# Side-chain requirements for a nanobody against the dystonin calponin-homology domain

A surface made of helices and the loops beside them poses a mixed chemical problem. Its nonpolar side chains reward burial, but the charged and polar groups among them give up water only at a cost, which a binder must repay with well-placed hydrogen bonds. The site considered here, on the calponin-homology domain of human dystonin, is of this kind.

Target sequence: MSAKERLLLWTQQATEGYAGIRCENFTTCWRDGKLFNAIIHKYRPDLIDMNTVAVQSNLANLEHAFYVAEKIGVIRLLDPEDVDVSSPDEKSVITYVSSLYDAFP

Starting nanobody: QVQLVESGGGVVQPGRSLRLSCAASGFTEPDIGDGWYRQAPGKQRELVAYIPGRFGFERYADSVKGRFTISRDNSKNTMYLQMNSLKPEDTAVYYCARPVIGPIGGLYWGQGTQVTVSS

Computed backbone of the complex, before any changes:
Amino acid sequence: MSAKERLLLWTQQATEGYAGIRCENFTTCWRDGKLFNAIIHKYRPDLIDMNTVAVQSNLANLEHAFYVAEKIGVIRLLDPEDVDVSSPDEKSVITYVSSLYDAFP
Amino acid sequence: QVQLVESGGGVVQPGRSLRLSCAASGFTEPDIGDGWYRQAPGKQRELVAYIPGRFGFERYADSVKGRFTISRDNSKNTMYLQMNSLKPEDTAVYYCARPVIGPIGGLYWGQGTQVTVSS
């Protein structure tokens, strides 16, 4: 299993049980920001309100996730405008998700 | 105690090169992504380059792509920034930053090293 496949599997396992979550790639599935927030919530439920995430815009969800992650030490590698596009850059998303993996053992 | 110490800054002419070093000590997490930041006079601190820990890709600010290279020597607990083709716009204090993993978490910063590019 490749490193990319292991990272995707980790993401799927971390977000198991979260409603409205589809984790199949490192591009389009991340656009609405729900995956980023669900991962953070899984390990730090005190920092994320998933009820708010469920109803917020893509840009608001993305900004919220990146802001919260930065406060706990995850270097901010993405802006919401990099991800809320039709084809987000895969390498950029992989690198950031890998940094989340490093932050949450 | 964790510590980050930058070195290698100085005053150089445009077009020259410098190599910055960031020596880390006291950190217990060896597979963490690290960053170089800079802060120019009157501007906000910005991420210049990122090197991933376990998996991922190096990232660079658009303004330095093709000129700067980040690298790491884990045997020395040291991160480097090779800065080629320096421009006056690169003048800034350069900081290394490293995440600390844990319940509180956060970024640890070095004290910075001055880079001045001028004729």

Numbering runs sequentially along each chain and follows no antibody scheme. All structures and binding changes described here are computed predictions, not laboratory measurements.

In the starting model, the nanobody's L47, Y50, P99 and L107 gather around target I75. In the second complementarity-determining region (CDR2), F55 lies against target A3, K4, L7 and I94, F57 meets target K91 and I94, and R54 forms a salt bridge with target D102. Each trial modifies the best design so far and is compared with it.

## Trial 1: E58T+I101R+G102T+G106I

In the binder's CDR3, I101 rests on target A103 and G106 shares a backbone hydrogen bond with target I72. G102, in the same loop, and E58, in CDR2, have no steady partner. Predicted affinity is essentially unchanged, and the starting design stays. R101 hydrogen-bonds to the backbone of target Y101, D102 and F104, but I106 loses the bond that glycine made and binder R54 loses its salt bridge. Gains and losses may cancel.

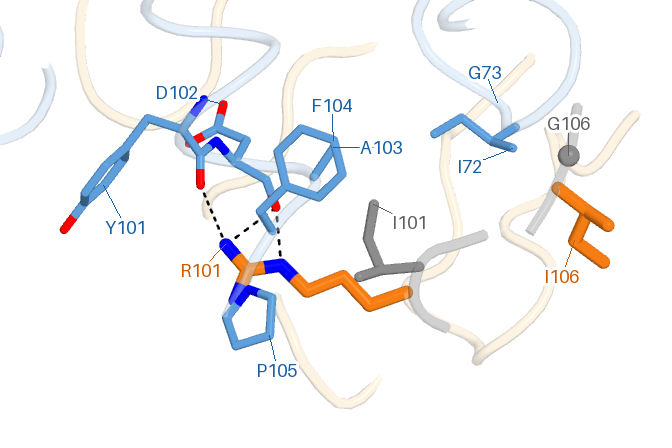
I101R and G106I near target I72, G73 and Y101 to P105, with old side chains gray, new ones orange and target residues blue. In every panel, a dashed line is a polar contact in that particular model; only those that persist from model to model count as bonds in the text.

## Trial 2: E58T+G102T

Here threonine replaces only binder E58 and G102, neither of which holds the target steadily. The variant is predicted to bind far worse and is dropped. Neither threonine finds a partner, while binder R59 lets go of target S92 and binder F55 of target K4. These changes hardly explain so large an effect, though the comparison with trial 1 suggests that I101R, G106I or both compensate there.

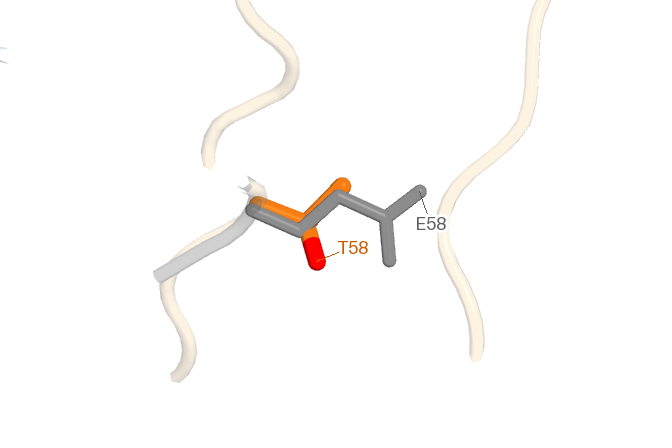
E58T, with no target residue close enough to be drawn.

## Trial 3: I104D

Aspartate replaces I104, a CDR3 residue that only grazes target I72. Predicted binding stays about level, so the starting design remains. D104 has no lasting contact, and the hydrogen bonds from binder R59 and G106 disappear without evident cost. The isoleucine probably contributes little nonpolar burial.

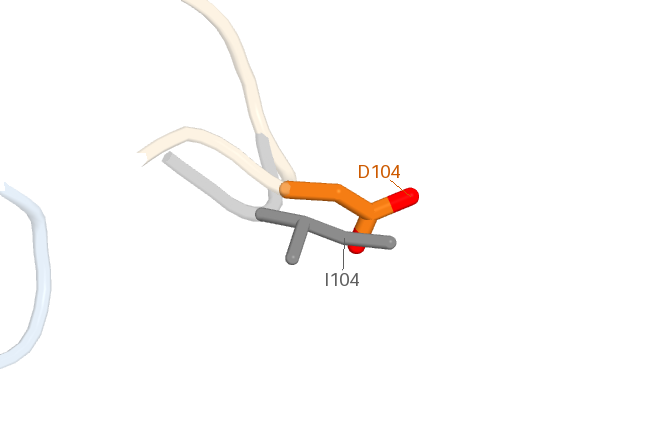
I104D, with no target residue near enough to appear.

## Trial 4: P52T+E58T+I101R+I104D

In CDR2, P52 and E58 lack steady contacts; in CDR3, I101 touches target A103 and I104 brushes target I72. Together the substitutions are predicted to boost binding slightly, and all four are carried forward.

The nanobody shifts its pose. T52 now sits against target T95, S98 and S99 and hydrogen-bonds to that S98, while R101 bonds to the backbone of target D102. The backbones of binder G53 and R54 also bond to target D102, although the salt bridge is lost. A small hydroxyl-bearing side chain plausibly suits this serine- and threonine-rich helix face, but the trial does not isolate any one substitution.

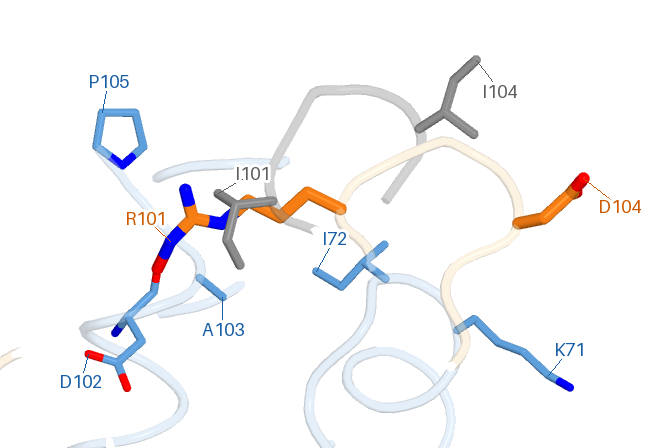
I101R and I104D with target K71, I72, D102, A103 and P105.

## Trial 5: G105M

Methionine replaces G105 of CDR3, whose backbone now hydrogen-bonds to that of target K71. The variant is probably less likely to bind, by the model, and is not kept. M105 leans on target E70 and K71 without the backbone bond, and binder T52 loses touch with target S99. Contacts are also gained elsewhere, so the cause is unclear.

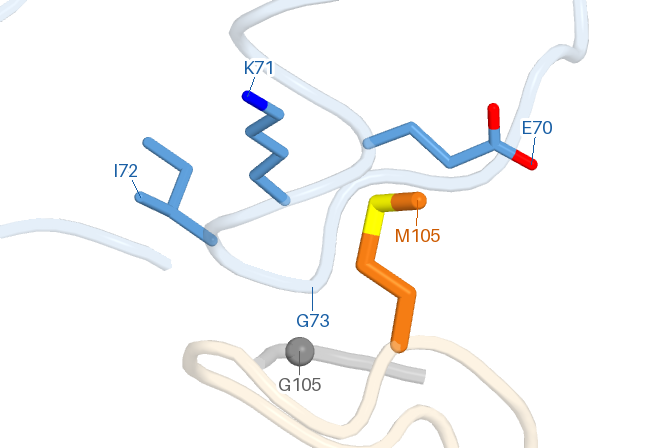
G105M beside target E70, K71, I72 and G73.

## Trial 6: T52P+R54V+R59I+R101G

All four binder residues make hydrogen bonds: T52 to target S98, R54 to target Y101, D102 and F104, R59 to the backbone of target L77, and R101 to that of target D102. Predicted affinity decreases sharply, and the set is discarded. The nanobody cannot be placed reliably, so no new contacts can be described. Removing so many hydrogen-bond donors is a likely cause, although their shares cannot be separated.

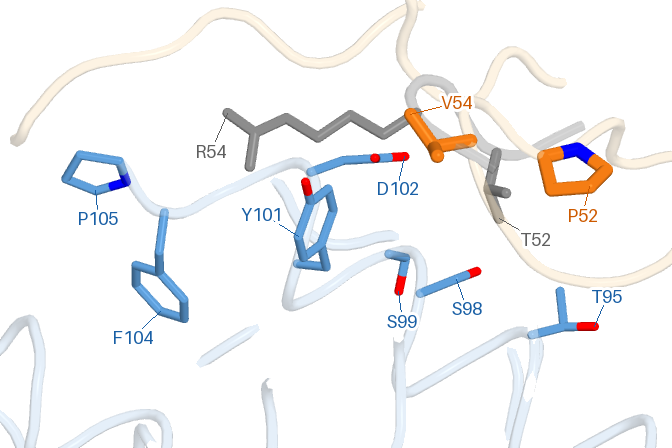
R54V and T52P with target T95, S98, S99, Y101, D102, F104 and P105.

## Trial 7: D31P+L107I

D31 in CDR1 lies at the fringe of target D102, and L107 in CDR3 now only skims target I75. The variant is predicted to bind better and becomes the best design so far. I107 settles against target I75. P31 remains marginal, but its neighbor I32 gains contact with target G73, D102 and A103. Proline may steady CDR1 so that I32 is presented to the target, though either substitution could be responsible for the gain.

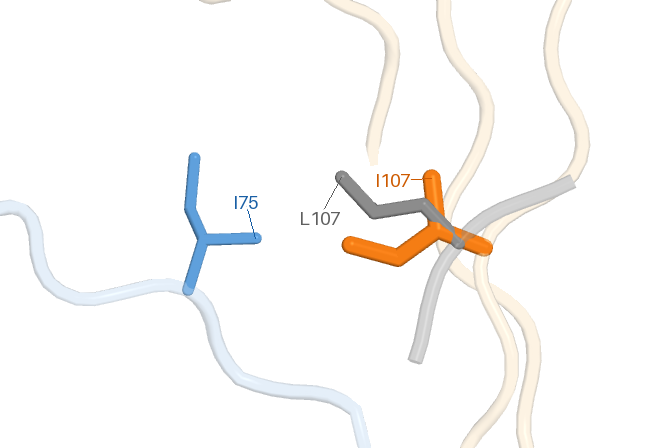
L107I next to target I75.

## Trial 8: I32Q+R54V

Binder I32 covers target G73, S99, D102 and A103. Binder R54, again salt-bridged to target D102, also bonds to the backbone of target Y101 and F104. Replacing both is predicted to diminish binding slightly, and neither change is retained.

Q32 scarcely reaches target D102. V54 keeps a contact with target Y101 and its own backbone bond to target D102, but cannot reproduce arginine's polar interactions. Either loss could explain the decline, and the surviving backbone bond may limit it.

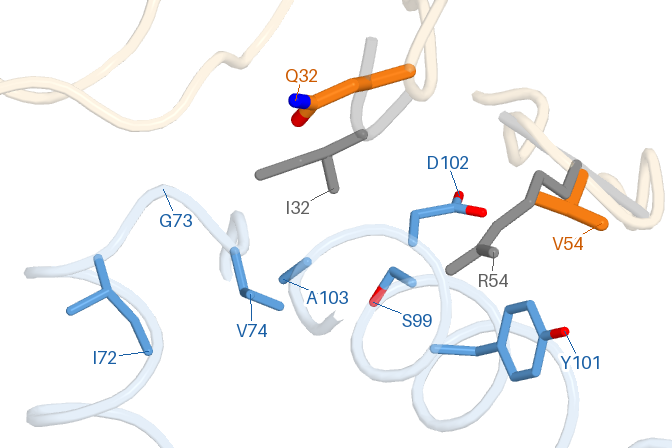
R54V and I32Q with target I72 to V74, S99 and Y101 to A103.

## Trial 9: D104W

Tryptophan takes the place of binder D104, which has only a glancing contact with target K71. Predicted affinity hardly moves, and aspartate stays. The large ring finds no stable partner, which suggests that this part of CDR3 offers little opportunity for burial.

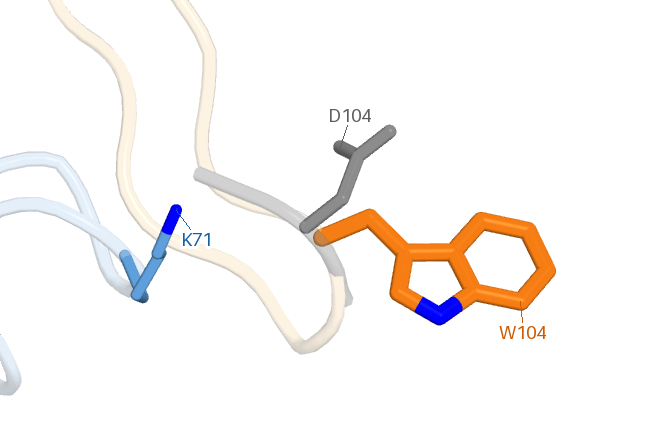
D104W near target K71.

## Trial 10: G53N+F55G+P99S+G106E

In CDR2, the G53 backbone bonds to target D102, and F55 nestles among target A3, R6, L7 and Y101. In CDR3, P99 contacts target I75, while G106 has no steady partner. This variant is far less likely to bind, by the model, and is set aside. No dependable bound arrangement emerges. Stripping the aromatic ring from a largely nonpolar patch is a plausible cause, but the other substitutions may contribute.

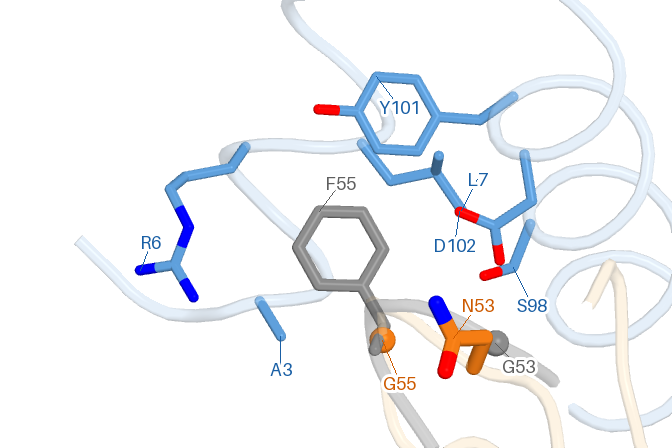
F55G and G53N with target A3, R6, L7, S98, Y101 and D102.

## Trial 11: G53N

This trial changes only binder G53, which meets target D102 through its backbone. Predicted affinity increases, and asparagine is carried forward. N53 preserves the hydrogen bond and adds contact with target D102, while binder T52 regains target S99. The closer fit may help in this sequence context without being essential. The result also suggests that G53N by itself does not account for trial 10.

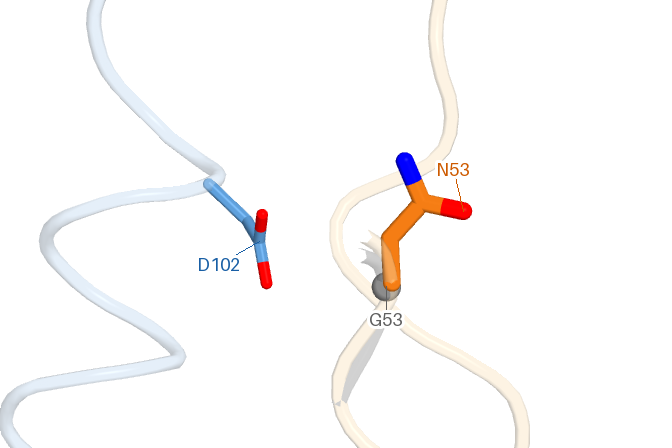
G53N beside target D102.

## Trial 12: N53Q

Glutamine lengthens binder N53, which lies against target D102, by one methylene group. The variant is predicted to bind about equally well, and N53 is kept. Q53 makes the same contact and backbone bond, so the exact reach of the amide appears unimportant.

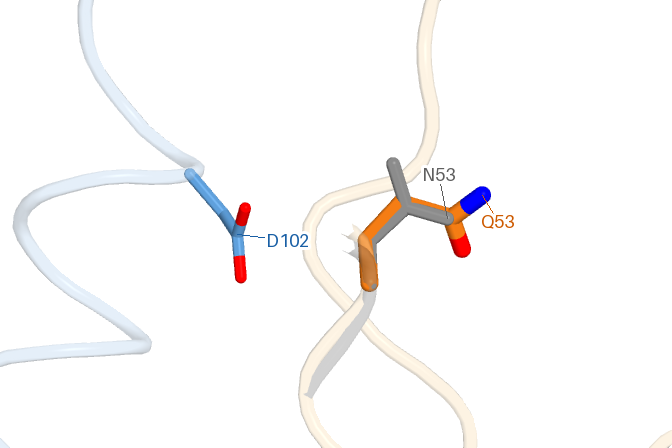
N53Q beside target D102.

## Trial 13: P31I+P103Y

Two binder prolines are replaced: P31, at the edge of target D102, and P103 in CDR3, which has no consistent contact. Predicted binding is much the same, and the pair is not adopted. I31 stays peripheral and Y103 merely brushes target K71. Proline's rigidity therefore seems dispensable at both positions, which weakens the idea that it drives the gain in trial 7.

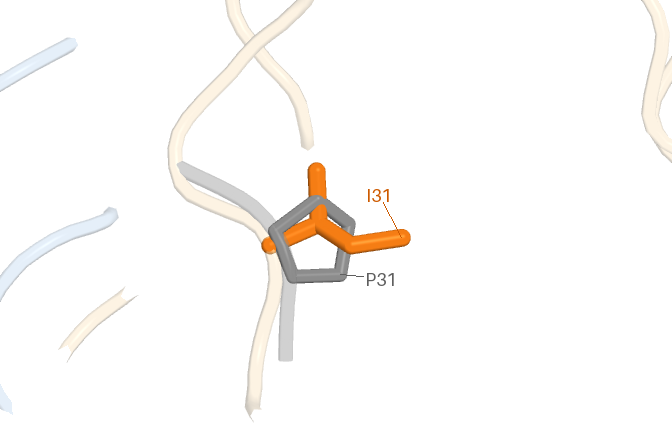
P31I, with no target residue within drawing distance.

## Trial 14: N53G+P99A

Binder N53, resting on target D102, reverts to glycine, and alanine replaces binder P99, now only loosely against target G73 and I75. The variant is about as likely to bind, by the model, so the best design so far stands. G53 keeps the backbone bond and A99 sits much as proline did. Given trial 11, a decline might be expected. P99A may offset it, but the contacts do not show how.

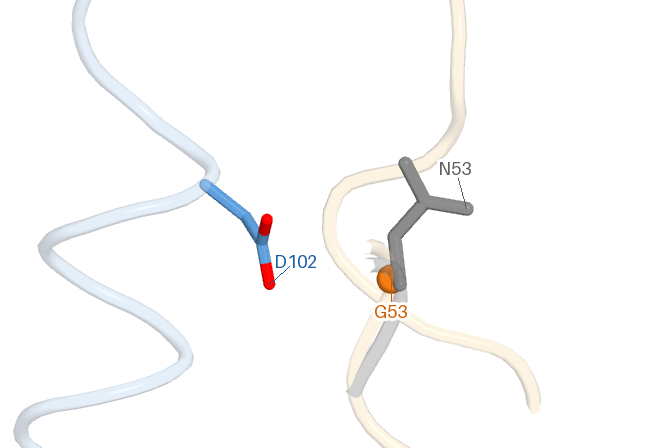
N53G beside target D102.

## Trial 15: N53Y+G105M

Tyrosine replaces binder N53 at target D102, and methionine replaces binder G105, by now only faintly in contact with target K71. Predicted affinity holds steady, and neither is kept. Y53 engages target D102 as asparagine does, and M105 lies on target I72. Unlike in trial 5, glycine has no backbone bond to lose, which may explain the tolerance, although tyrosine could mask a cost.

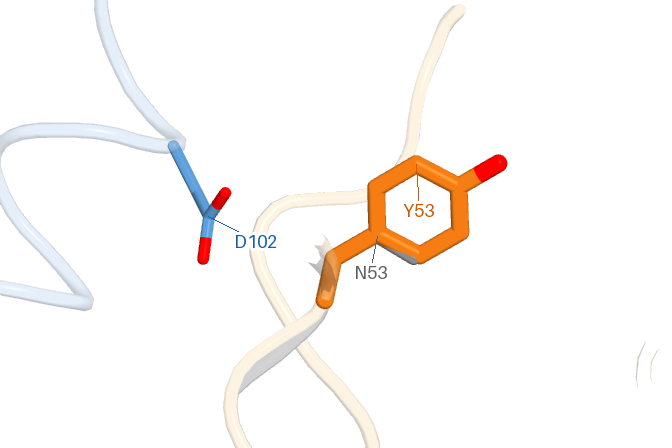
N53Y beside target D102.

## Trial 16: P31I+F55L+P99A+I107T

Binder F55 contacts target A3, R6, L7 and Y101. The other three touch lightly: P31 at target D102, and P99 and I107 around target I75. No appreciable change in binding is predicted, and the set is not carried forward. L55 retains target L7 and Y101, while the other replacements remain marginal. A smaller hydrophobic side chain thus appears adequate at position 55.

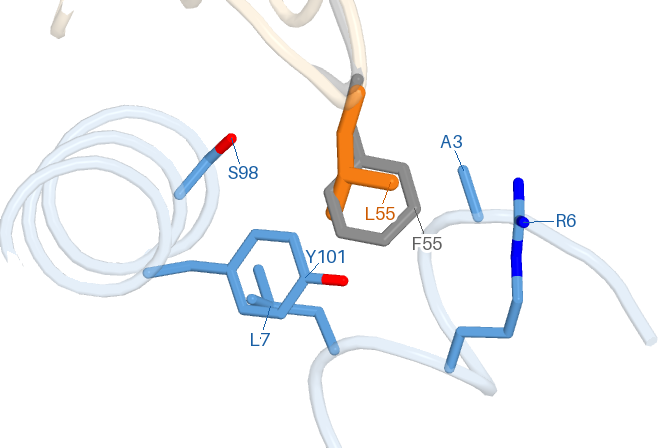
F55L with target A3, R6, L7, S98 and Y101.

## Trial 17: D104E

Glutamate extends binder D104, currently without a steady contact, and keeps its charge. The variant is predicted to bind no better or worse, so aspartate remains. E104 only approaches target K71 and forms no salt bridge, consistent with a position largely exposed to solvent.

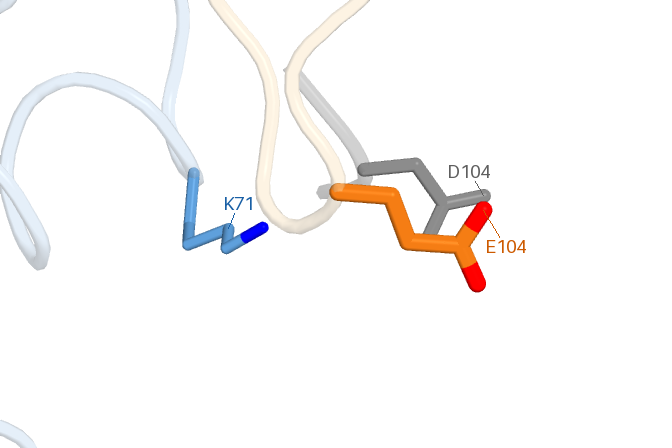
D104E near target K71.

## Trial 18: R59Y

Tyrosine replaces R59 of CDR2, which lies along target L77 and hydrogen-bonds to its backbone. Predicted affinity is about the same, and arginine is retained. Y59 keeps the contact with target L77 but not the bond, suggesting that covering the leucine may be enough.

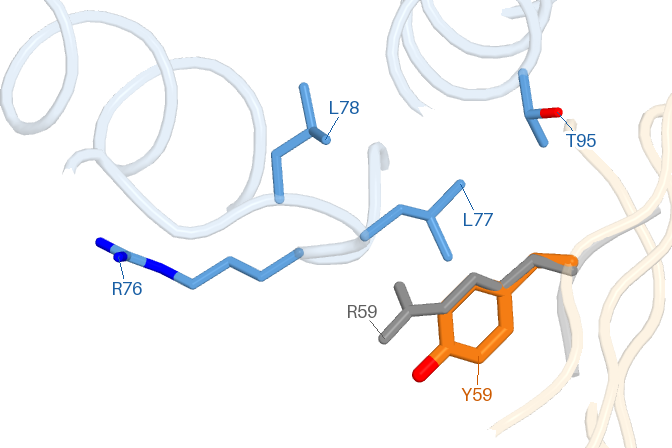
R59Y with target R76, L77, L78 and T95.

## The design carrying D31P+P52T+G53N+E58T+I101R+I104D+L107I

The best design overall is that of trial 11, which includes the substitutions from trials 4 and 7. It is predicted to bind far better than the starting nanobody, and its interface is modelled with confidence.

Final sequence: QVQLVESGGGVVQPGRSLRLSCAASGFTEPPIGDGWYRQAPGKQRELVAYITNRFGFTRYADSVKGRFTISRDNSKNTMYLQMNSLKPEDTAVYYCARPVRGPDGGIYWGQGTQVTVSS

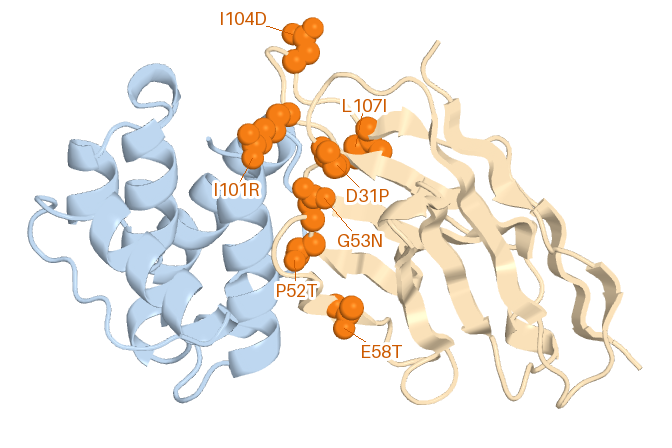
The whole final complex, with the target pale blue, the binder pale orange and side chains that differ from the start as orange spheres.

The predictions favor an interface carried mainly by CDR2. Its polar part has a small hydroxyl-bearing residue, T52, at target S98 and S99, and backbone hydrogen bonds from binder positions 53 and 54 to target D102. Binder R54 adds a salt bridge to that aspartate and, like binder R101, bonds to the backbone near the target's C-terminus. At binder position 53, asparagine outranks glycine in the direct comparison, and glutamine or tyrosine also appears acceptable.

Nonpolar side chains complete the favored arrangement. Binder F55, for which leucine can apparently stand in, covers target L7 and Y101, while binder F57 covers target A3 and I94. Binder L47 and Y50 meet target I75, and binder I32 spans target G73 and A103. Either arginine or tyrosine at binder position 59 can cover target L77.

The predictions give little reason to add bulk at binder positions 103 to 105, and they warn that residues without steady contacts are not always free to change. Above all, they disfavor removing the hydrogen-bonding side chains at binder positions 52, 54, 59 and 101 together, or combining loss of the side chain at 55 with polar replacements at 99 and 106.